# Varying a nanobody against a Sistotremastrum protein

The target is a DRBM domain-containing protein from Sistotremastrum, possibly a single domain of it.

Target sequence: MDRLKTAIKEYTFSTSRNYLDQVNELAQQKQIDLTWGESRNGPNHDVVWQAWPIVAGKAYPDYNRAGKNIQEAKRNSAQEMISIQGTETK

Starting nanobody, numbered sequentially along the chain: QVQLQESGGGLVQAGGSLTLSCAVSGLTSSIKAMGWFRQAPGKEREFVAAISSSGGSTYYTDSVKGRFTISRDNAKNTVFLQMNSLKPEDTAVYYCAALNYDYEEFYVRSGAYIYWGQGTQVTVSS

Predicted complex (target, then binder):
């Protein structure tokens, strides 16, 4: 995670492309092993997806975020990874 | 890490009252909302009530409005569910839950909650 946080902090993200794609590309460029945990939750009529980053085989549930589908959950998780890079623990 | 522990469940006659408590420990500053959910045998888990971490916004499912009240003690990191005028249809395991992001649309959706207690049984006899 530390190498990925450093890379995110130094990277200029484009607002014209989704941040999930940009984070995945950045990890690939830096040769950082980034994959995504996924789960389907809730009752059948009200399904919510959750996603979180897995970096070098370690899950980071502090970035777990929900979405109406798995791609939205991943985008929300990636957005949190970007938005808190300059933030200390509150 | 956040840990949740429910208490206050039990057996009560219809028309009676119970107060459920949820003690919150660990990294409590990360919590943005708390909710109560319930699940009867053979049924899906359903939303009961939620409260924002600021305490300013409360949410209830229609079947409990006017009978149940969610509240929090800001000093003790404890959330309460006051249940009045209980009916046999309120019989369920009640779960306390928390989420760590402020997306209000997800407060009523069980699938969005990240931290869960182990549940407390509420049984309302007719």
């Amino acid at each position: 995670m530390d190498r990925l946080k450093t890379a995110i902090k130094e990277y200029t993200f484009s607002t014209s492309r989704n941040y999930l794609d940009q984070v995945n590309e950045l990890a690939q460029q830096k040769q950082i092993d980034l994959t995504w945990g996924e789960s389907r939750n809730g009752p059948n009529h009200d399904v919510v997806w959750q996603a979180w980053p897995i970096v070098a085989g370690k899950a980071y549930p502090d970035y777990n975020r929900a979405g109406k589908n798995i791609q939205e959950a991943k985008r929300n998780s990636a957005q949190e990874m970007i938005s808190i890079q300059g933030t200390e623990t509150k | 890490q956040v840990q949740l522990q429910e208490s206050g469940g039990g057996l009560v006659q219809a028309g009676g009252s119970l107060t459920l408590s949820c003690a919150v420990s660990g990294l409590t500053s990360s919590i943005k909302a708390m909710g109560w959910f319930r699940q009867a045998p053979g049924k899906e888990r359903e939303f009961v009530a939620a409260i924002s971490s600021s305490g300013g916004s409360t949410y209830y499912t229609d079947s409990v409005k006017g009978r149940f009240t969610i509240s929090r003690d800001n000093a003790k990191n404890t959330v309460f569910l006051q249940m009045n005028s209980l009916k046999p249809e309120d019989t369920a395991v009640y779960y306390c839950a928390a989420l760590n992001y402020d997306y209000e649309e997800f407060y009523v959706r069980s699938g969005a909650y990240i931290y869960w207690g182990q549940g407390t049984q509420v049984t309302v006899s007719s």

All structures and outcomes here are computed predictions, and no binding has been measured.

## 1. Variant at 101 and 113

The binder's third hypervariable loop, CDR3, receives two replacements: Tyr101 to Trp and Tyr113 to Asp. The starting design is the reference, and it has no reliable docked position, so neither tyrosine has known contacts. Predicted affinity is compromised. The variant is also poorly placed, leaving no contacts to explain the loss.

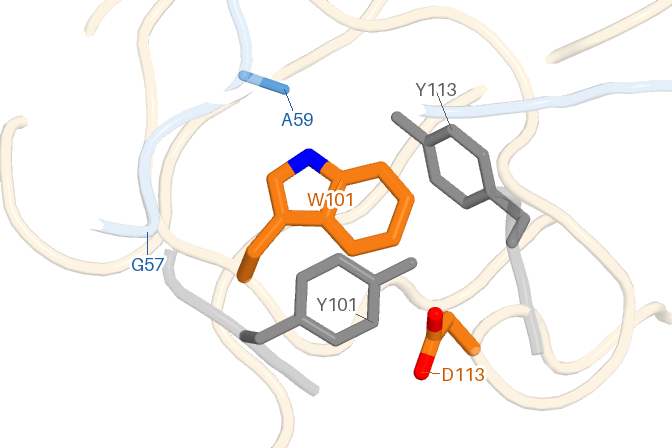
Tyr101 to Trp and Tyr113 to Asp with target Gly57 and Ala59, the old binder overlaid on the new pose (old side chains gray, new orange, target blue). The close-ups each come from a single predicted structure, whose polar contacts are dashed; the text goes by what most predictions agree on, which may be fewer bonds.

## 2. Variant at 106 and 113

Binder Phe106 goes to Asp and Tyr113 to Phe, again without known partners. For the modelled complex, this pair is affinity-neutral, and the reference stays. Trading a ring for a charge is drastic, but a tie between two uncertainly docked designs says little about what position 106 tolerates.

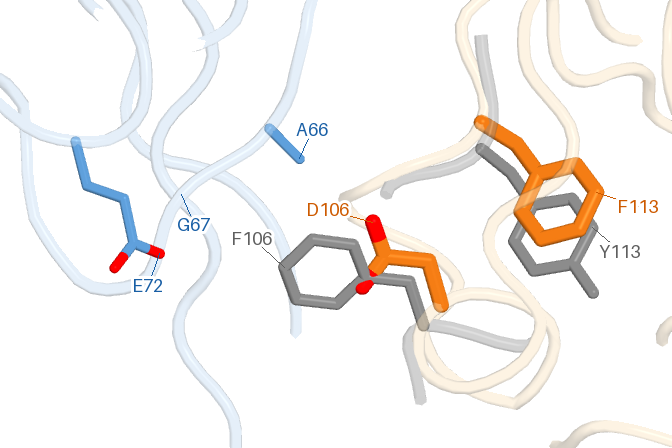
Phe106 to Asp and Tyr113 to Phe with target Ala66, Gly67 and Glu72.

## 3. Variant at 100, 101 and 114

The binder replacements are Asn100 to Glu, Tyr101 to Phe and Ile114 to Leu, all at positions without established contacts. Against the reference, the prediction comes out worse. The loop gains a negative charge and loses a hydroxyl, but with no dependable pose neither can be blamed.

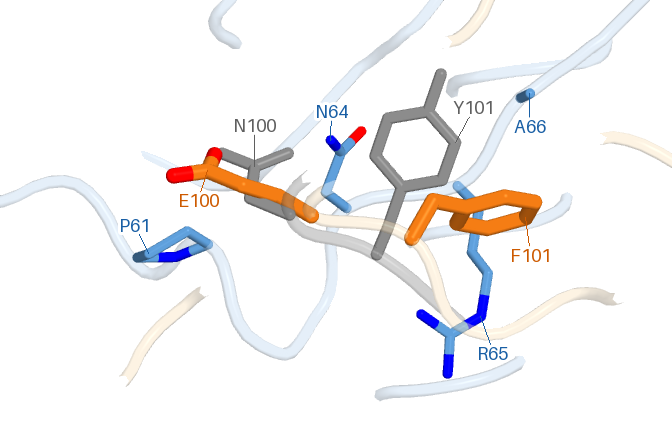
Tyr101 to Phe and Asn100 to Glu with target Pro61, Asn64, Arg65 and Ala66, the old binder overlaid on the new pose.

## 4. Variant at 101, 107 and 111

Binder Tyr101 goes to Phe, Tyr107 to Arg and Gly111 to Arg; what the old residues touch is unknown. Where these replacements are made, expected affinity slips. Adding two positive charges to CDR3 brings no convincing docking, and the cause remains open.

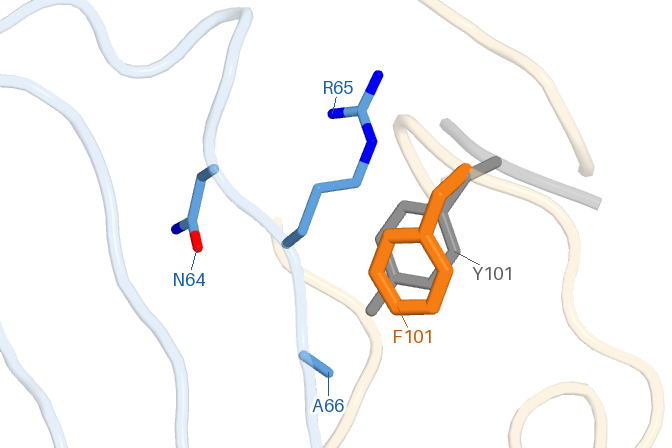
Tyr101 to Phe with target Asn64, Arg65 and Ala66.

## 5. Variant at 106 and 111

Binder Phe106 to Tyr adds a hydroxyl, and Gly111 to Asn adds a side chain. Neither old residue has an assigned partner. The change is predicted to hurt binding. Glycine allows backbone angles that most residues find costly, but no trustworthy structure shows whether that matters here.

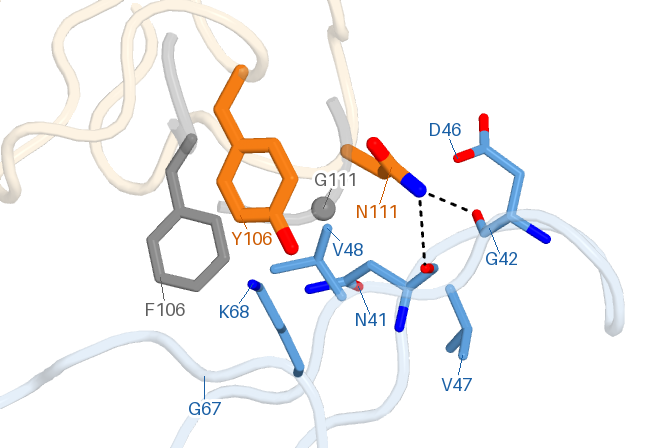
Gly111 to Asn and Phe106 to Tyr with target Asn41, Asp46, Val48 and Lys68.

## 6. Variant at 100, 101 and 111

Still on the starting binder, with its contacts undefined, Asn100 goes to Leu, Tyr101 to Phe and Gly111 to Asn. This variant is expected to bind the target less well. Its placement is uncertain too, so no contact accounts for the result.

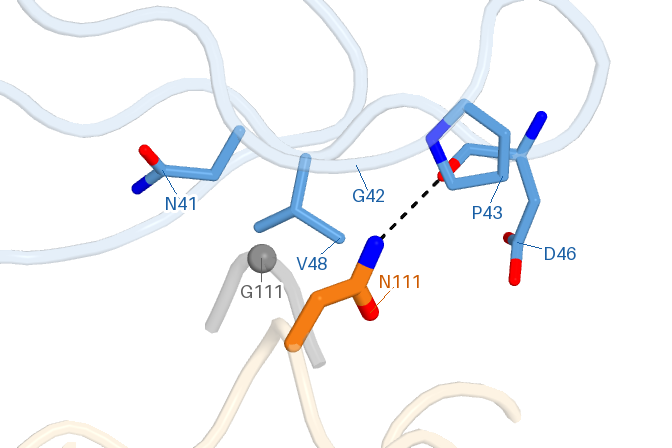
Gly111 to Asn with target Asn41, Gly42, Pro43, Asp46 and Val48.

## 7. Variant at 101 and 107

Two binder tyrosines without known contacts are replaced: Tyr101 to Ile and Tyr107 to Arg. Predicted affinity is greatly improved, and this variant becomes the reference.

A credible pose now appears. Binder Ile101 rests against the target's Asn76, while Arg107 has no consistent partner. The pair may favor a CDR3 shape that lets other residues engage, although neither replacement can be credited separately.

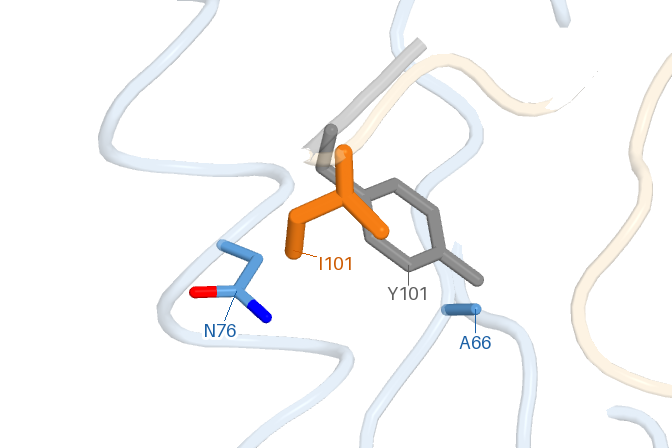
Tyr101 to Ile with target Ala66 and Asn76, the old binder overlaid on the new pose.

## 8. Variant at 101 and 114

Binder Ile101, which touches the target's Asn76, goes back to Tyr. Ile114, which lies against the target's Gln50, Asn64 and Arg65, goes to Leu. In the modelled complex the pair reduces affinity, so variant 7 remains the reference.

Tyr101 meets the target's Arg65 and Ala66, hydrogen-bonding to the latter's backbone, while Leu114 keeps only Asn64. Binder Asn100 loses its contact with the target's Arg65 and shifts its hydrogen bond from the backbone of Asn64 to that of Asp62. Binder Tyr103 moves from the target's Glu72 to Asn76, and binder Glu105 comes close to Glu72. Repulsion between these acids, with thinner packing at 114, may outweigh the gains.

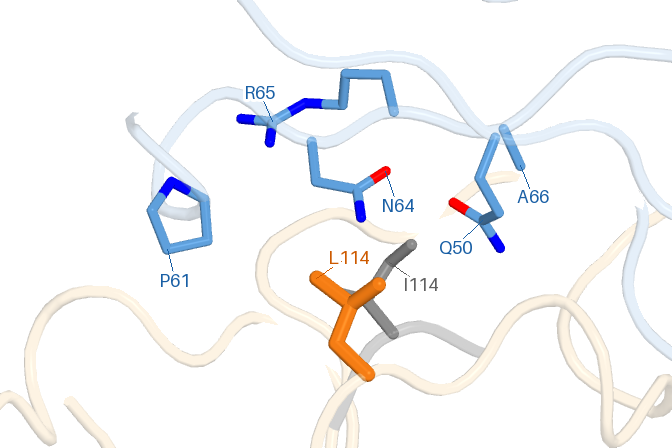
Ile114 to Leu with target Gln50, Pro61, Asn64, Arg65 and Ala66.

## 9. Variant at 106 and 111

Binder Phe106 goes to Ile and Gly111 to Glu. The phenylalanine covers the target's Val48, Ala66, Gly67 and Lys68, and the glycine's backbone hydrogen-bonds to the target's Gln50. Compared with the reference, the prediction is far worse.

The pose is no longer dependable. A flat ring suits the shallow surface that alanine and glycine offer, which branched isoleucine may cover poorly. Glutamate could also crowd the close backbone approach at 111.

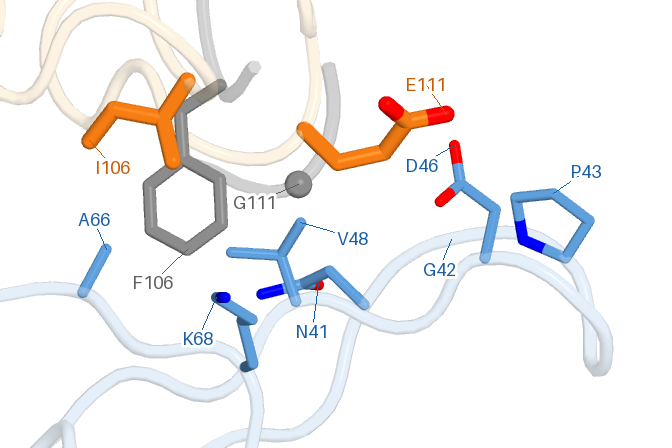
Gly111 to Glu and Phe106 to Ile with target Asn41, Asp46, Val48, Ala66 and Lys68.

## 10. Variant at 109 and 111

Binder Arg109 goes to Asn and Gly111 to Leu. Arg109 lies against the target's Asp46 and Val48, forms a salt bridge with Asp46 and hydrogen-bonds to the backbone of Val47. Gly111 bonds to the target's Gln50. With these replacements, computed affinity falls steeply.

No reliable docking survives. Asparagine cannot form the salt bridge, and leucine adds bulk where the backbone meets the target; either could be responsible.

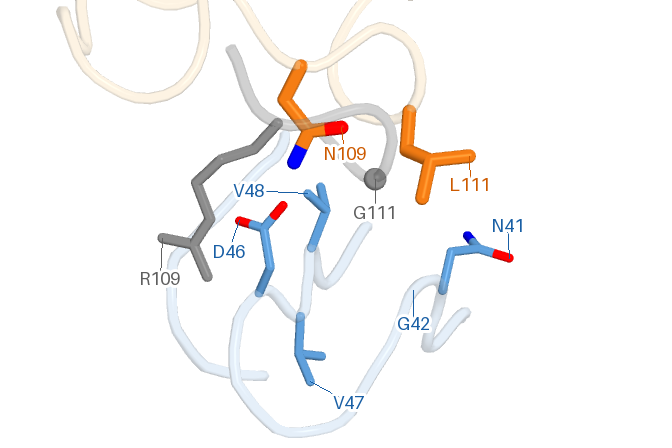
Gly111 to Leu and Arg109 to Asn with target Asn41, Gly42, Asp46, Val47 and Val48.

## 11. Variant at 100, 105 and 106

Binder Asn100 goes to Trp, Glu105 to Gln and Phe106 to Ile. Asn100 hydrogen-bonds to the backbone of the target's Asn64 and touches Arg65. Glu105 forms a salt bridge with the target's Lys68, and Phe106 covers the patch around Gly67. The change is predicted to hurt binding badly.

The model cannot place this binder with confidence. A small amide, a charge and a packing ring disappear together, so the cost cannot be divided among them.

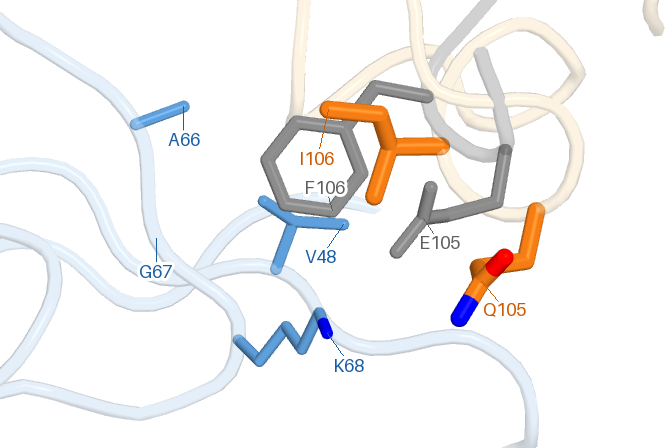
Phe106 to Ile and Glu105 to Gln with target Val48, Ala66, Gly67 and Lys68, overlaid on the reference pose.

## 12. Variant at 100 and 106

Binder Asn100, bonded to the backbone of the target's Asn64, goes to Gln. Phe106, on the target's Val48 and Ala66 to Lys68, goes to Gly. This variant is expected to bind much more weakly.

Its docking is unresolved. Glutamine keeps the amide but may overshoot its partner, while glycine removes the packing side chain entirely and probably loosens the loop.

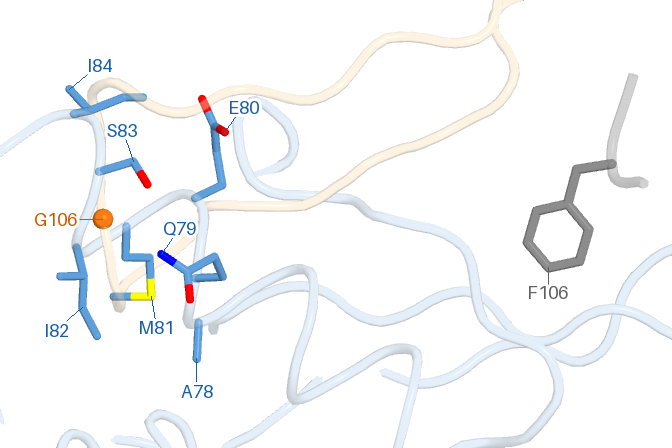
Phe106 to Gly with target Ala78 through Ile84, overlaid on the reference pose.

## 13. Variant at 101, 109 and 114

Binder Ile101 goes to Tyr, Arg109 to Ser and Ile114 to Leu. On the target, Ile101 touches Asn76, Arg109 engages Asp46, Val47 and Val48, and Ile114 meets Gln50, Asn64 and Arg65. Predicted affinity is greatly improved, making this the new reference.

Ser109 hydrogen-bonds to the target's Asp46, Tyr101 rests on Arg65, and Leu114 touches Asn64. Binder Tyr103 leaves the target's Glu72 and Asn76 to lie against Ala66 and bond to its backbone. Binder Asn100 loses the target's Arg65, while framework Glu44 gains a hydrogen bond to the target's His45.

Variant 8 differs only in retaining Arg109, so serine makes the difference in this background. Its short side chain may let the loop settle better while still satisfying the target's Asp46. An exposed salt bridge is not necessarily worth the room it takes.

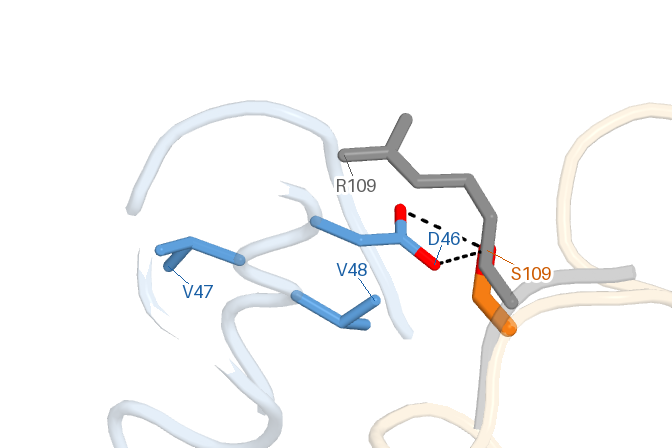
Arg109 to Ser with target Asp46, Val47 and Val48.

## 14. Variant at 100, 103 and 114

Binder Asn100 goes to Ala, Tyr103 to Pro and Leu114 to Asp. Asn100 and Leu114 both engage the target's Asn64, and Tyr103 holds Ala66. For the modelled complex, these replacements sharply reduce affinity.

The pose becomes unreliable. Alanine and proline lack hydrogen-bonding side chains, proline also constrains the backbone, and aspartate puts a charge at a packing position. Any of these could contribute.

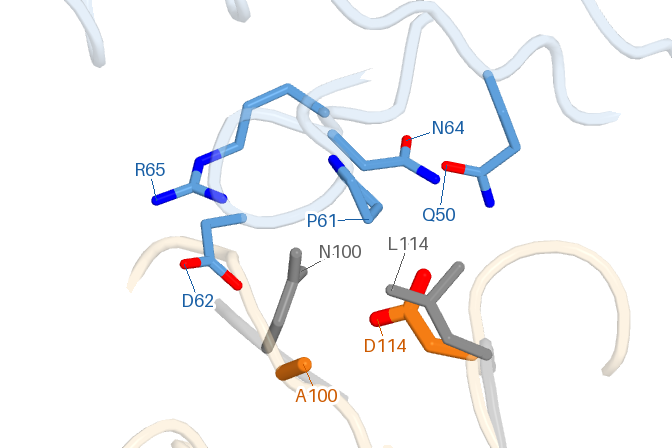
Asn100 to Ala and Leu114 to Asp with target Gln50, Asp62, Asn64 and Arg65, overlaid on the reference pose.

## 15. Variant at 106, 110 and 112

Binder Phe106 goes to His, Ser110 to Tyr and Ala112 to Glu. Phe106 still covers the patch around the target's Gly67. Ser110 only grazes the target's Gly42, Pro43 and Asp46, and the backbone of Ala112 bonds to Gln50. Relative to the reference, the computed result is far worse.

No convincing complex emerges. Histidine is flat but more polar than phenylalanine, and the larger side chains at 110 and 112 may obstruct the backbone's approach.

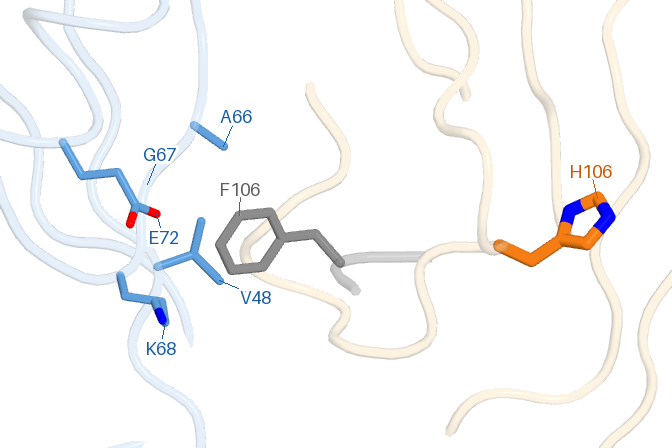
Phe106 to His with target Val48, Ala66, Gly67, Lys68 and Glu72, overlaid on the reference pose.

## 16. Variant at 101 and 111

Binder Tyr101, resting on the target's Arg65, goes to Phe. Gly111, whose backbone now bonds to the target's Asn41 and Gln50, goes to Asn. Where this pair is introduced, expected affinity drops a long way.

Docking is again uncertain. Phenylalanine preserves the ring, which makes crowding at 111 the likelier cause. However, every variant introducing Phe101 also fares worse, so the hydroxyl may matter.

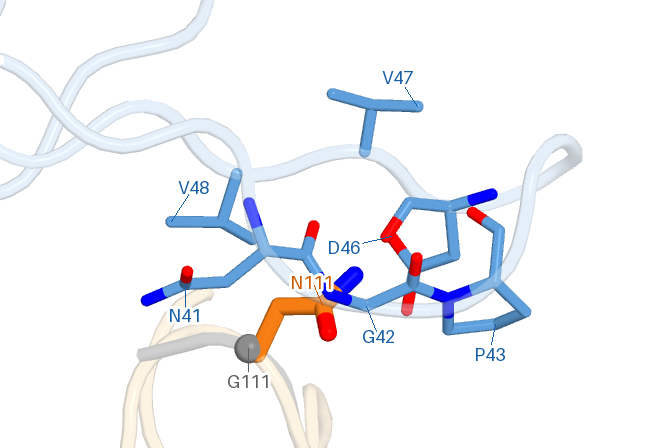
Gly111 to Asn with target Asn41, Gly42, Pro43, Asp46 and Val48, overlaid on the reference pose.

## 17. Variant at 110 and 111

Binder Ser110, brushing the target's Gly42, Pro43 and Asp46, goes to Lys. Gly111, bonded to the target's Asn41 and Gln50, goes to Tyr. The change is predicted to weaken binding severely, and the reference stays.

The model finds no secure placement. Lysine could in principle pair with the target's Asp46, but two large side chains probably do not fit this close to the surface.

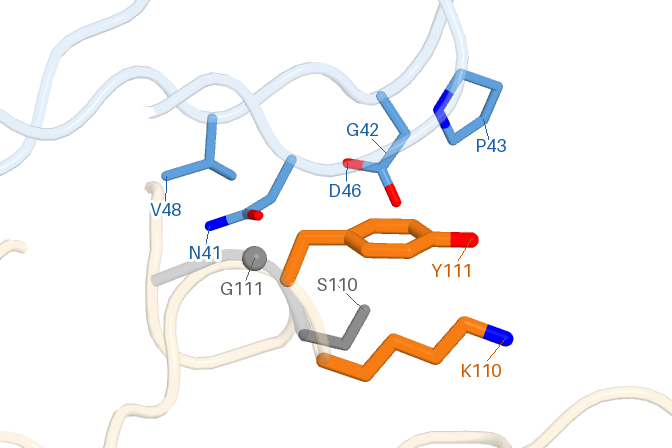
Gly111 to Tyr and Ser110 to Lys with target Asn41, Gly42, Pro43, Asp46 and Val48.

## What the target favors

Variant 13 is the best design, predicted to bind far better than the start, with moderate confidence in its interface. It carries Tyr107 to Arg, Arg109 to Ser and Ile114 to Leu, with position 101 back at tyrosine.

Its sequence: QVQLQESGGGLVQAGGSLTLSCAVSGLTSSIKAMGWFRQAPGKEREFVAAISSSGGSTYYTDSVKGRFTISRDNAKNTVFLQMNSLKPEDTAVYYCAALNYDYEEFRVSSGAYLYWGQGTQVTVSS

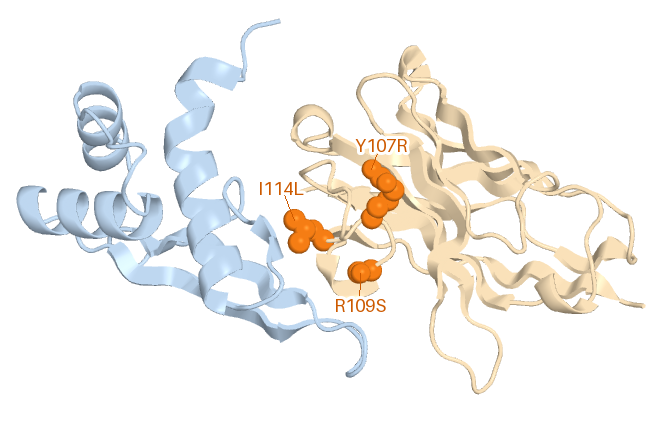
The whole complex, with the target pale blue, the binder pale orange and side chains that differ from the start as orange spheres.

The predictions favor a CDR3 that lies along the target's strands and adjoining loops. Binder Phe106 supplies a nonpolar ring for the target's Val48, Ala66, Gly67 and Lys68, with binder Glu105 also against Lys68. Aromatic binder residues Tyr101 and Tyr103 meet the target's Arg65 and Ala66, respectively. The target's Asn64 takes a backbone hydrogen bond from the short amide of binder Asn100 and nonpolar contact from Leu114.

At binder position 109, small, polar serine is favored over arginine for the target's Asp46, the only preference isolated by a matched pair. Binder positions 110 to 112 appear best kept small, since the Gly111 backbone bonds to the target's Asn41 and Gln50, and the Ala112 backbone to Gln50. Framework Glu44 adds a polar contact with the target's His45. Arg107 is worth retaining, though contacts do not explain its role.

The predictions argue against adding a side chain at 111, replacing Asn100 or the docked Phe106, and bringing Glu105 near the target's Glu72. Each warning rests on combined replacements, so its individual weight is uncertain.